# Mutating a minibinder against a SnoaL-like protein

The target was a SnoaL-like domain-containing protein from Acidobacteriaceae.

Target sequence: MTDEEKMELAMSFAVAVKTQNRKLLQSLLTDDVVWNLPGTSLMSGQARGVDGIFKRAEILNSYGVTVKVEHIIIGYKDVGLLLHNTGNHGGKILDEHLTTIFILRENKIERLESLISDVPMLNAYFA

Starting binder: MTKNEKMLELLGQYKILLKELRKVSKKIKKNGSKKDKKEYRKIKRKIRKVARKLQKPLYDSFN

The predicted pose of the binder on its target:
Amino acid sequence: MTDEEKMELAMSFAVAVKTQNRKLLQSLLTDDVVWNLPGTSLMSGQARGVDGIFKRAEILNSYGVTVKVEHIIIGYKDVGLLLHNTGNHGGKILDEHLTTIFILRENKIERLESLISDVPMLNAYFA
Amino acid sequence: MTKNEKMLELLGQYKILLKELRKVSKKIKKNGSKKDKKEYRKIKRKIRKVARKLQKPLYDSFN
């Protein structure tokens, strides 16, 4: 994939999540996609398939999380997002920075690895 | 135009420009004309502009 194609993929994912566009999201993913996220929260562990990924997008929205893309970062074989997530839900504050790396297969995302700056805050916010 | 509609529009523009870039790349690989290389650079500049515009609404932290 060219740098521009990686950029398109990352931007498309961010747009799909923010707009809750299931069709767009599905078009970016392999059938066997997995999304790994640390912690012990509702959002933590492994989500599988487009349904699992989309459910996490729905949870982000229902918990009032604002996802801000600070940078799109280009790897040799992959692409990532540097993100700042903020929110206020159920008397709890989310304000943390994370990186999500898209591991690619045949121009689609086969795996997402999210690296979280404040795992205790994540666990409390999505308890 | 809503914020979501603007993001989808900009993404659509990016996808069109990327398709055009691939077409010109194939021409360059085939015969490599000076005019085609100039068109390639022009399309890349447009792509960067659209990407920056798209990042703005993705960057917005206000509801």

All structures and binding effects described here were predicted by computation, and none was measured.

1. Taken alone, L11H was predicted to bind less tightly than the starting design, which remained the current lead. L11, in the binder's first helix, had rested against target S12 and V15. The mutant could not be placed reliably on the target, perhaps because polar histidine suited the hydrophobic valine poorly.

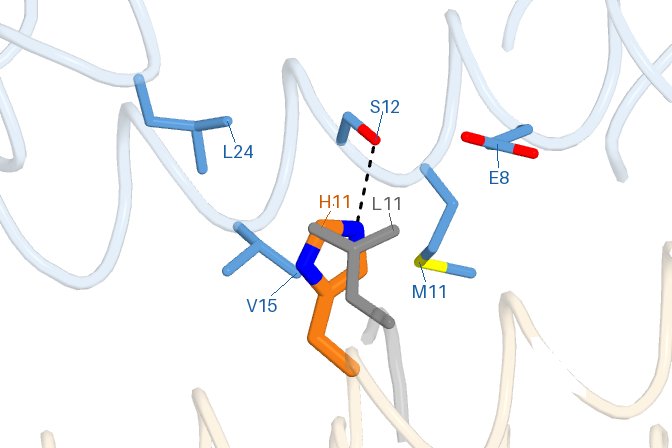
L11H near target M11, S12 and V15, with the old side chain gray, the new one orange and target residues blue. Each close-up shows one of several predicted models, with close polar atoms joined by dashes; the text counts only contacts that most of the models share.

2. With Y59R, the modelled interaction was greatly reinforced, and this mutant became the current lead. The tyrosine, in the loop after the binder's second helix, had lain against target K68 and V69. Arginine instead hydrogen-bonded to the backbone of target E70, and its positive charge may have suited that acidic neighbour. Binder K15 gained a salt bridge to target E8, while target K18 lost contact with binder M7 and met binder L58.

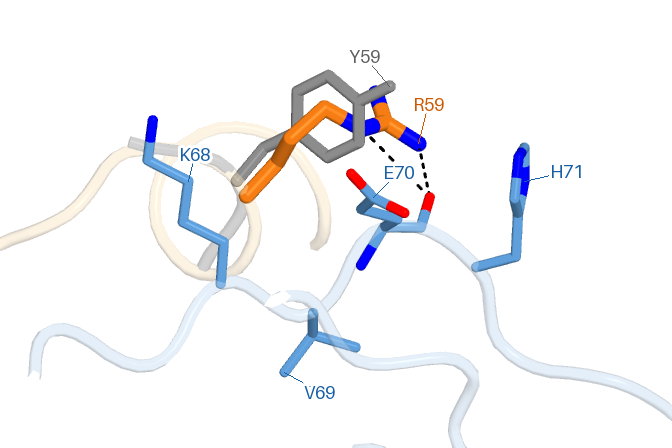
Y59R beside target K68, V69, E70 and H71.

3. Set against the current lead, Q55T was predicted to fall far short and was dropped. Q55, in the binder's second helix, had packed against target I72, whereas the shorter threonine only grazed target M11 and I72. Other contacts disappeared too, including the salt bridge from binder K15 to target E8, suggesting that glutamine's reach helped seat the binder.

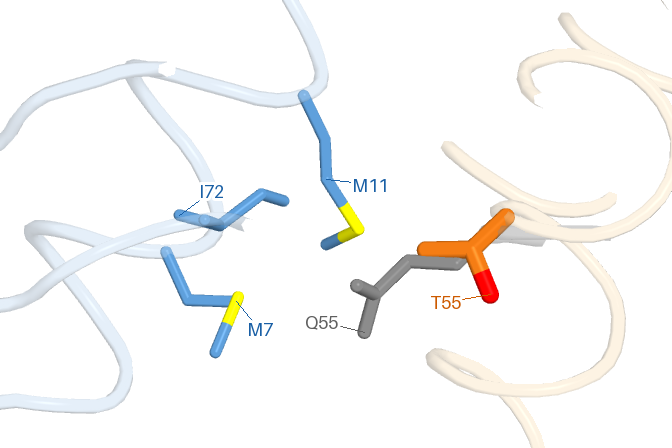
Q55T with target M7, M11 and I72.

4. On its own, L58Y was expected to bind far less tightly than the current lead. The binder's loop leucine had nestled against target A14, K18 and V69, with a backbone hydrogen bond to V69. Tyrosine kept only the K18 contact and the binder shifted, probably because the ring did not fit the leucine's space.

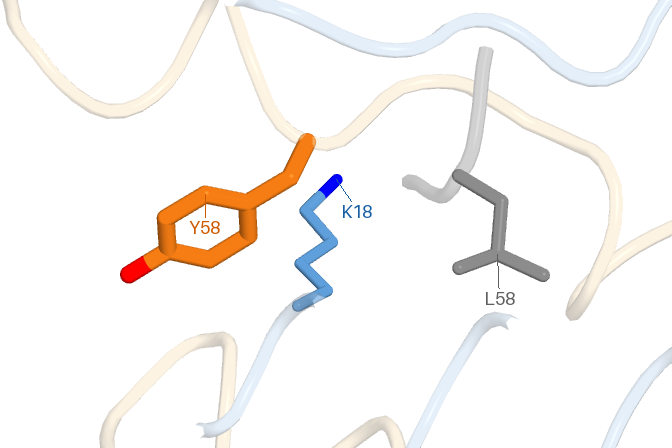
L58Y near target K18, with the old binder laid onto the new pose.

5. R22K left the predicted interaction essentially undisturbed and was not kept. The arginine, in the binder's first helix, had formed salt bridges with target E5 and E8. Lysine retained the bridge and packing with E5, so a positive charge reaching that glutamate seemed sufficient.

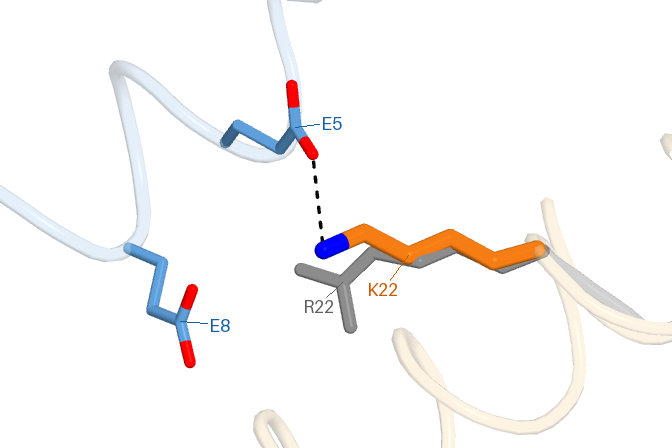
R22K with target E5 and E8.

6. K44D/S61Q outperformed the current lead in the predictions and replaced it, carrying Y59R along. K44, in the binder's second helix, had formed a salt bridge with target E4, and binder loop residue S61 had touched target T66 and K68. Neither replacement held a lasting contact. The binder shifted, gaining hydrogen bonds from its N4 to the target T19 backbone and from its L54 backbone to target K18, while its Y14 lost contact with target E4 and M7. This repositioning may explain the gain, but neither mutation could be credited separately.

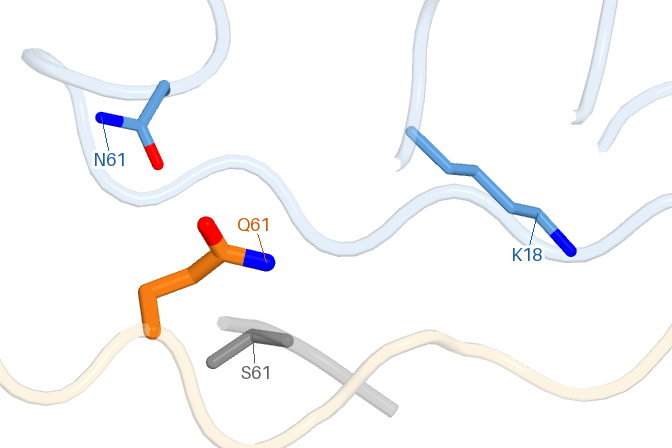
S61Q with target K18 and N61, with the old binder laid onto the new pose.

7. The K15Q/K56M mutant was predicted to bind far less tightly than the new current lead. Binder K15, in the first helix, had lain against target E8, and the backbone of binder loop residue K56 had hydrogen-bonded to target K18. No dependable binding arrangement emerged. Losing positive charge near an acidic surface was a plausible cause, though the two effects could not be separated.

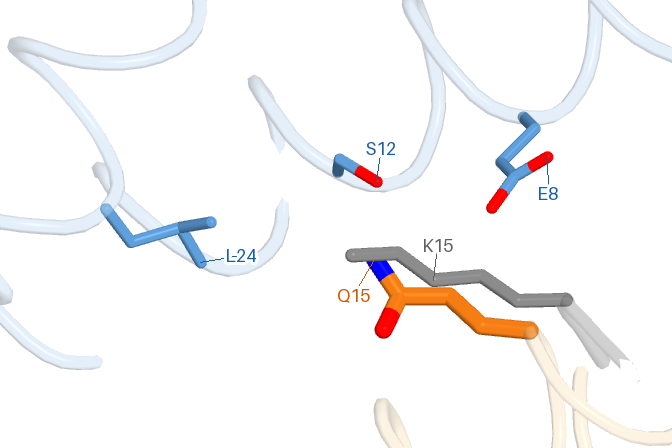
K15Q near target E8, S12 and L24.

8. Q55T, now made in the repositioned binder, severely undermined the modelled interaction. Binder Q55 had anchored a hydrogen-bond network involving target K18 and the backbone of target V69 and E70. Threonine touched target M11 and V69 but retained only the backbone-to-backbone bond with V69. Its short, branched side chain probably could not stand in for glutamine's long amide.

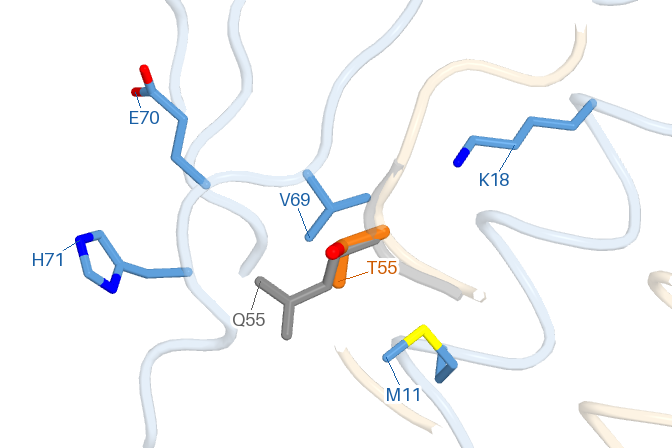
Q55T among target M11, K18, V69 and E70.

9. Compared with the current lead, A51Q/L54F fared far worse in the predictions. Both positions lay in the binder's second helix. A51 had brushed target M11, and glutamine merely brushed target M7 and I72. Phenylalanine kept leucine's contacts with target M11 and K18 and added V15, but binder Q55 and K56 lost backbone hydrogen bonds. The added bulk may have displaced that segment.

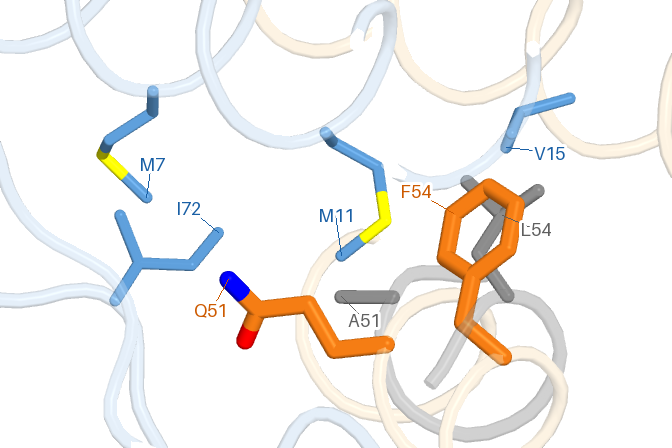
A51Q/L54F with target M7, M11, V15 and I72.

10. Taken together, M7I/A51Q was expected to give much weaker binding than the current lead. Isoleucine, in the binder's first helix, touched target V15 and T19 as methionine had, and binder Q51 again made only glancing contact. Binder Q55 lost hydrogen bonds to target K18 and E70, a possible cause that this mutant could not assign to either mutation.

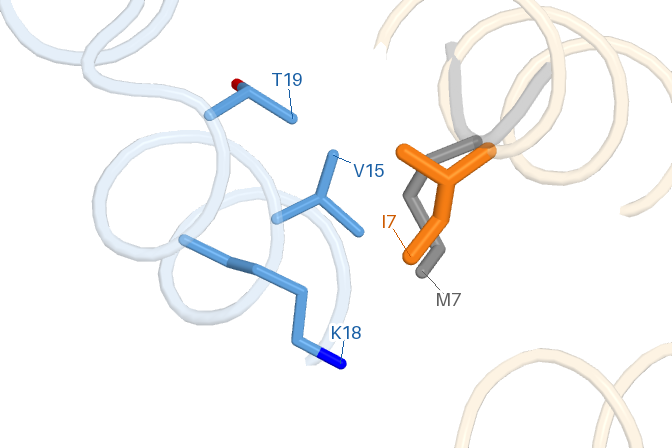
M7I beside target V15, K18 and T19.

11. With L18S/L54M, the computed interaction was greatly weakened. Binder L18, in the first helix, had spanned target E4, M7 and E8, whereas serine reached only E8, albeit with a hydrogen bond. Methionine at binder position 54 still touched target M11 but lost the backbone bond to target K18, and much of the binder's Q55 network vanished. Either the reduced packing or the lost bonds could have been responsible.

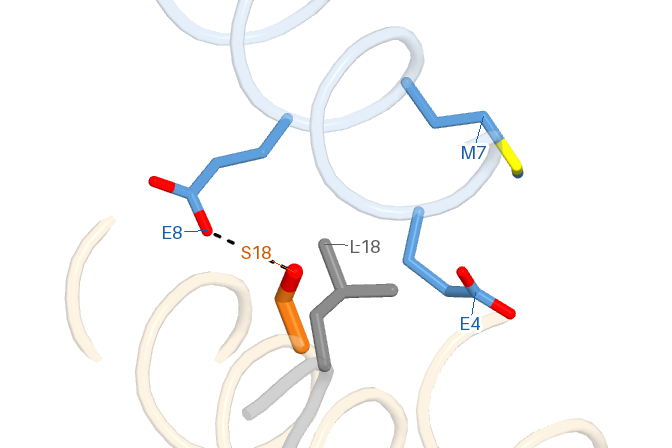
L18S with target E4, M7 and E8.

12. Against the current lead, M7I alone was predicted to underperform by a wide margin. Binder position 7 still touched target V15 and T19, so local contacts did not explain the result. Farther away, binder R22 lost its salt bridge to target E5, and binder Q55 its bond to the target E70 backbone. Isoleucine branches close to the backbone and may have nudged the helix where flexible methionine could adapt.

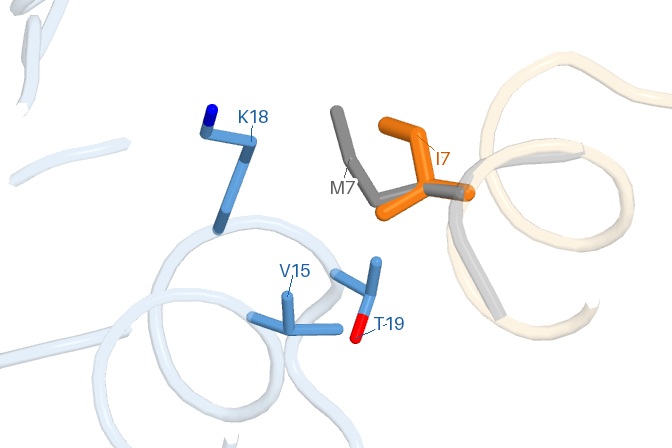
M7I with target V15, K18 and T19.

13. By itself, I47M was predicted to bind far less tightly than the current lead. I47, in the binder's second helix, had made no persistent contact with the target, yet the mutant had no reliable placement. Interface contacts offered no explanation, although the isoleucine may have supported the binder's own fold.

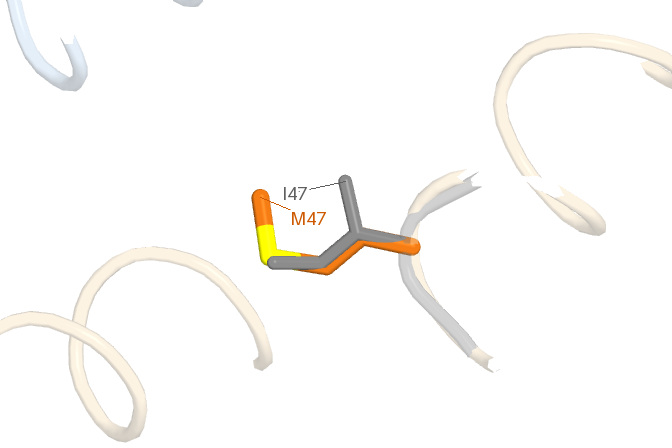
I47M laid onto the earlier design's pose, with no target residue close enough to draw.

14. N4Q left the modelled interaction about as strong as before, and the current lead stayed. Near the start of the binder's first helix, glutamine preserved the packing against target T19 but lost asparagine's hydrogen bond to its backbone. Binder M7 gained contact with target K18, so the bond was perhaps either dispensable or compensated for.

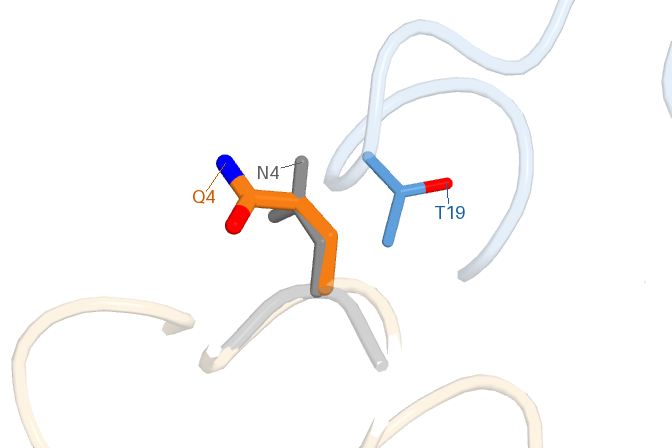
N4Q beside target T19.

15. Set beside the current lead, L54F alone came out far worse in the predictions. The ring again added target V15 to leucine's contacts with target M11 and K18. However, binder Q55 lost its backbone bonds to target K18 and V69, and binder R22 its salt bridge to target E5. Extra hydrophobic contact apparently came at the expense of polar contacts that needed precise spacing.

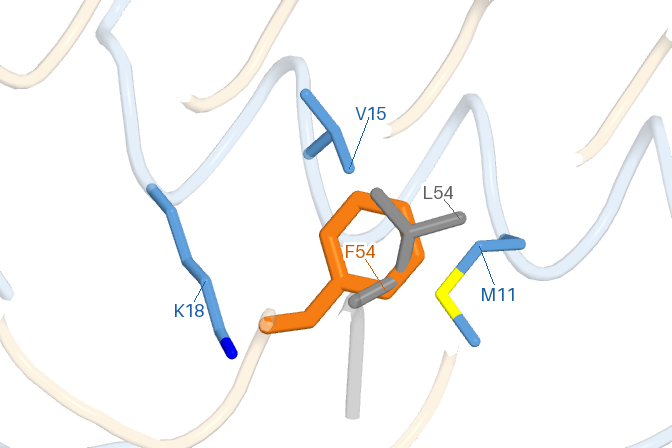
L54F with target M11, V15 and K18.

16. The A51Q/Q55T mutant was expected to bind much less tightly than the current lead. Binder Q51 only skimmed target M7, M11 and I72, while binder T55 rested against target V69 with none of Q55's hydrogen bonds. Q55T had already been damaging alone, so the contribution of A51Q remained unclear.

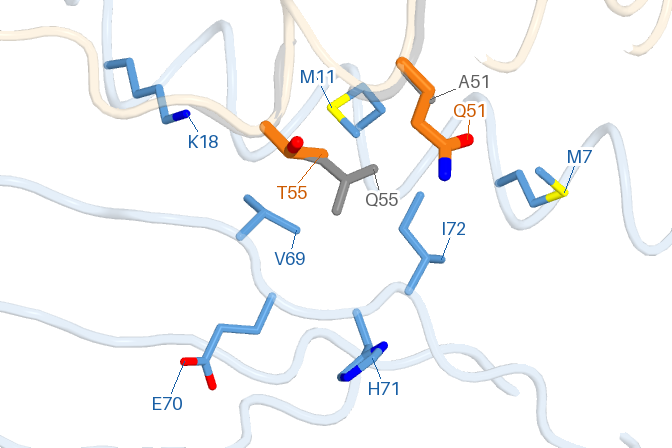
A51Q/Q55T among target M7, M11, K18, V69, E70 and I72.

17. With M7I/L8T, the predicted interaction was sharply undermined, and the mutant was discarded. In the binder's first helix, M7 had packed against target V15 and T19, while L8 had lightly touched those residues and target N21 and L24. No trustworthy arrangement was found for the mutant. M7I could have accounted for the poor outcome, leaving the cost of the smaller, more polar threonine uncertain.

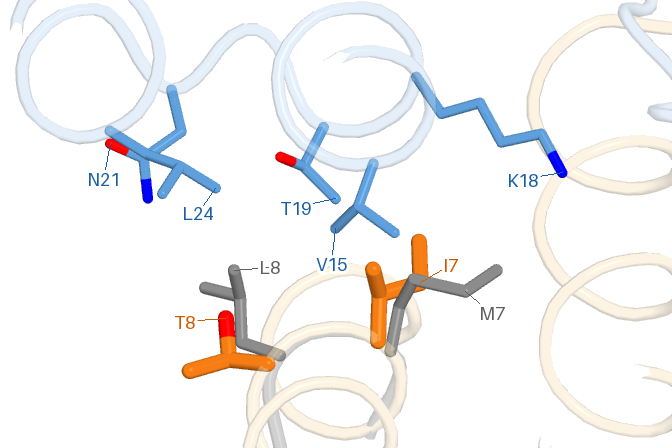
M7I/L8T laid onto the earlier design's pose, near target V15, K18, T19, N21 and L24.

The best design overall was K44D/Y59R/S61Q, from mutant 6. It was predicted to bind far better than the starting design, with a confidently modelled interface.

Final binder: MTKNEKMLELLGQYKILLKELRKVSKKIKKNGSKKDKKEYRKIDRKIRKVARKLQKPLRDQFN

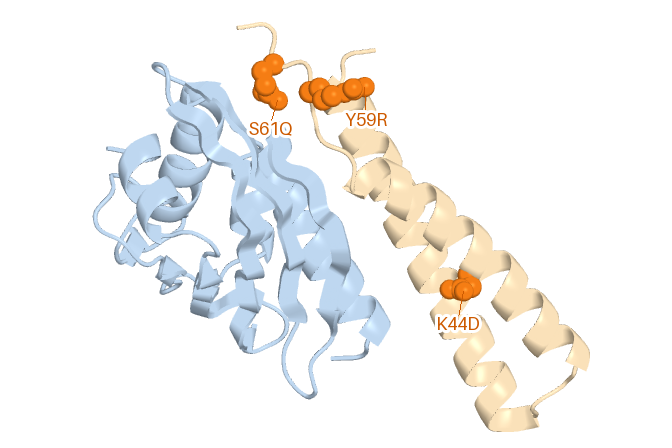
The final complex, with the target pale blue, the binder pale orange and side chains that differ from the start as orange spheres.

The predictions favored a binder that covered the target's helical face around M11 and V15 with hydrophobic side chains, supplied by binder M7, L11, Y14 and L54, while binder L18 reached target E4, M7 and E8. Shape appeared to matter, since methionine was preferred to isoleucine at binder position 7, and leucine to phenylalanine at 54. Positive side chains at binder positions 15 and 22 faced target E8 and E5, with arginine or lysine serving at 22. At binder position 4, either asparagine or glutamine suited target T19.

The predictions also favored glutamine at binder position 55, hydrogen-bonded to the target strand at V69 and E70, with the backbone of binder residues 54 to 56 engaging target K18 and binder P57 resting against target T66 and K68. Binder R59 and the D44/Q61 pair were favored too, although none was among the final interface's main contacts.

The changes to avoid in the binder, according to these models, were histidine at 11, isoleucine at 7, threonine at 55, bulky rings at 54 or 58, and methionine at 47. A mutation could keep or add local contacts and still weaken predicted binding, often alongside the loss of hydrogen bonds around binder Q55.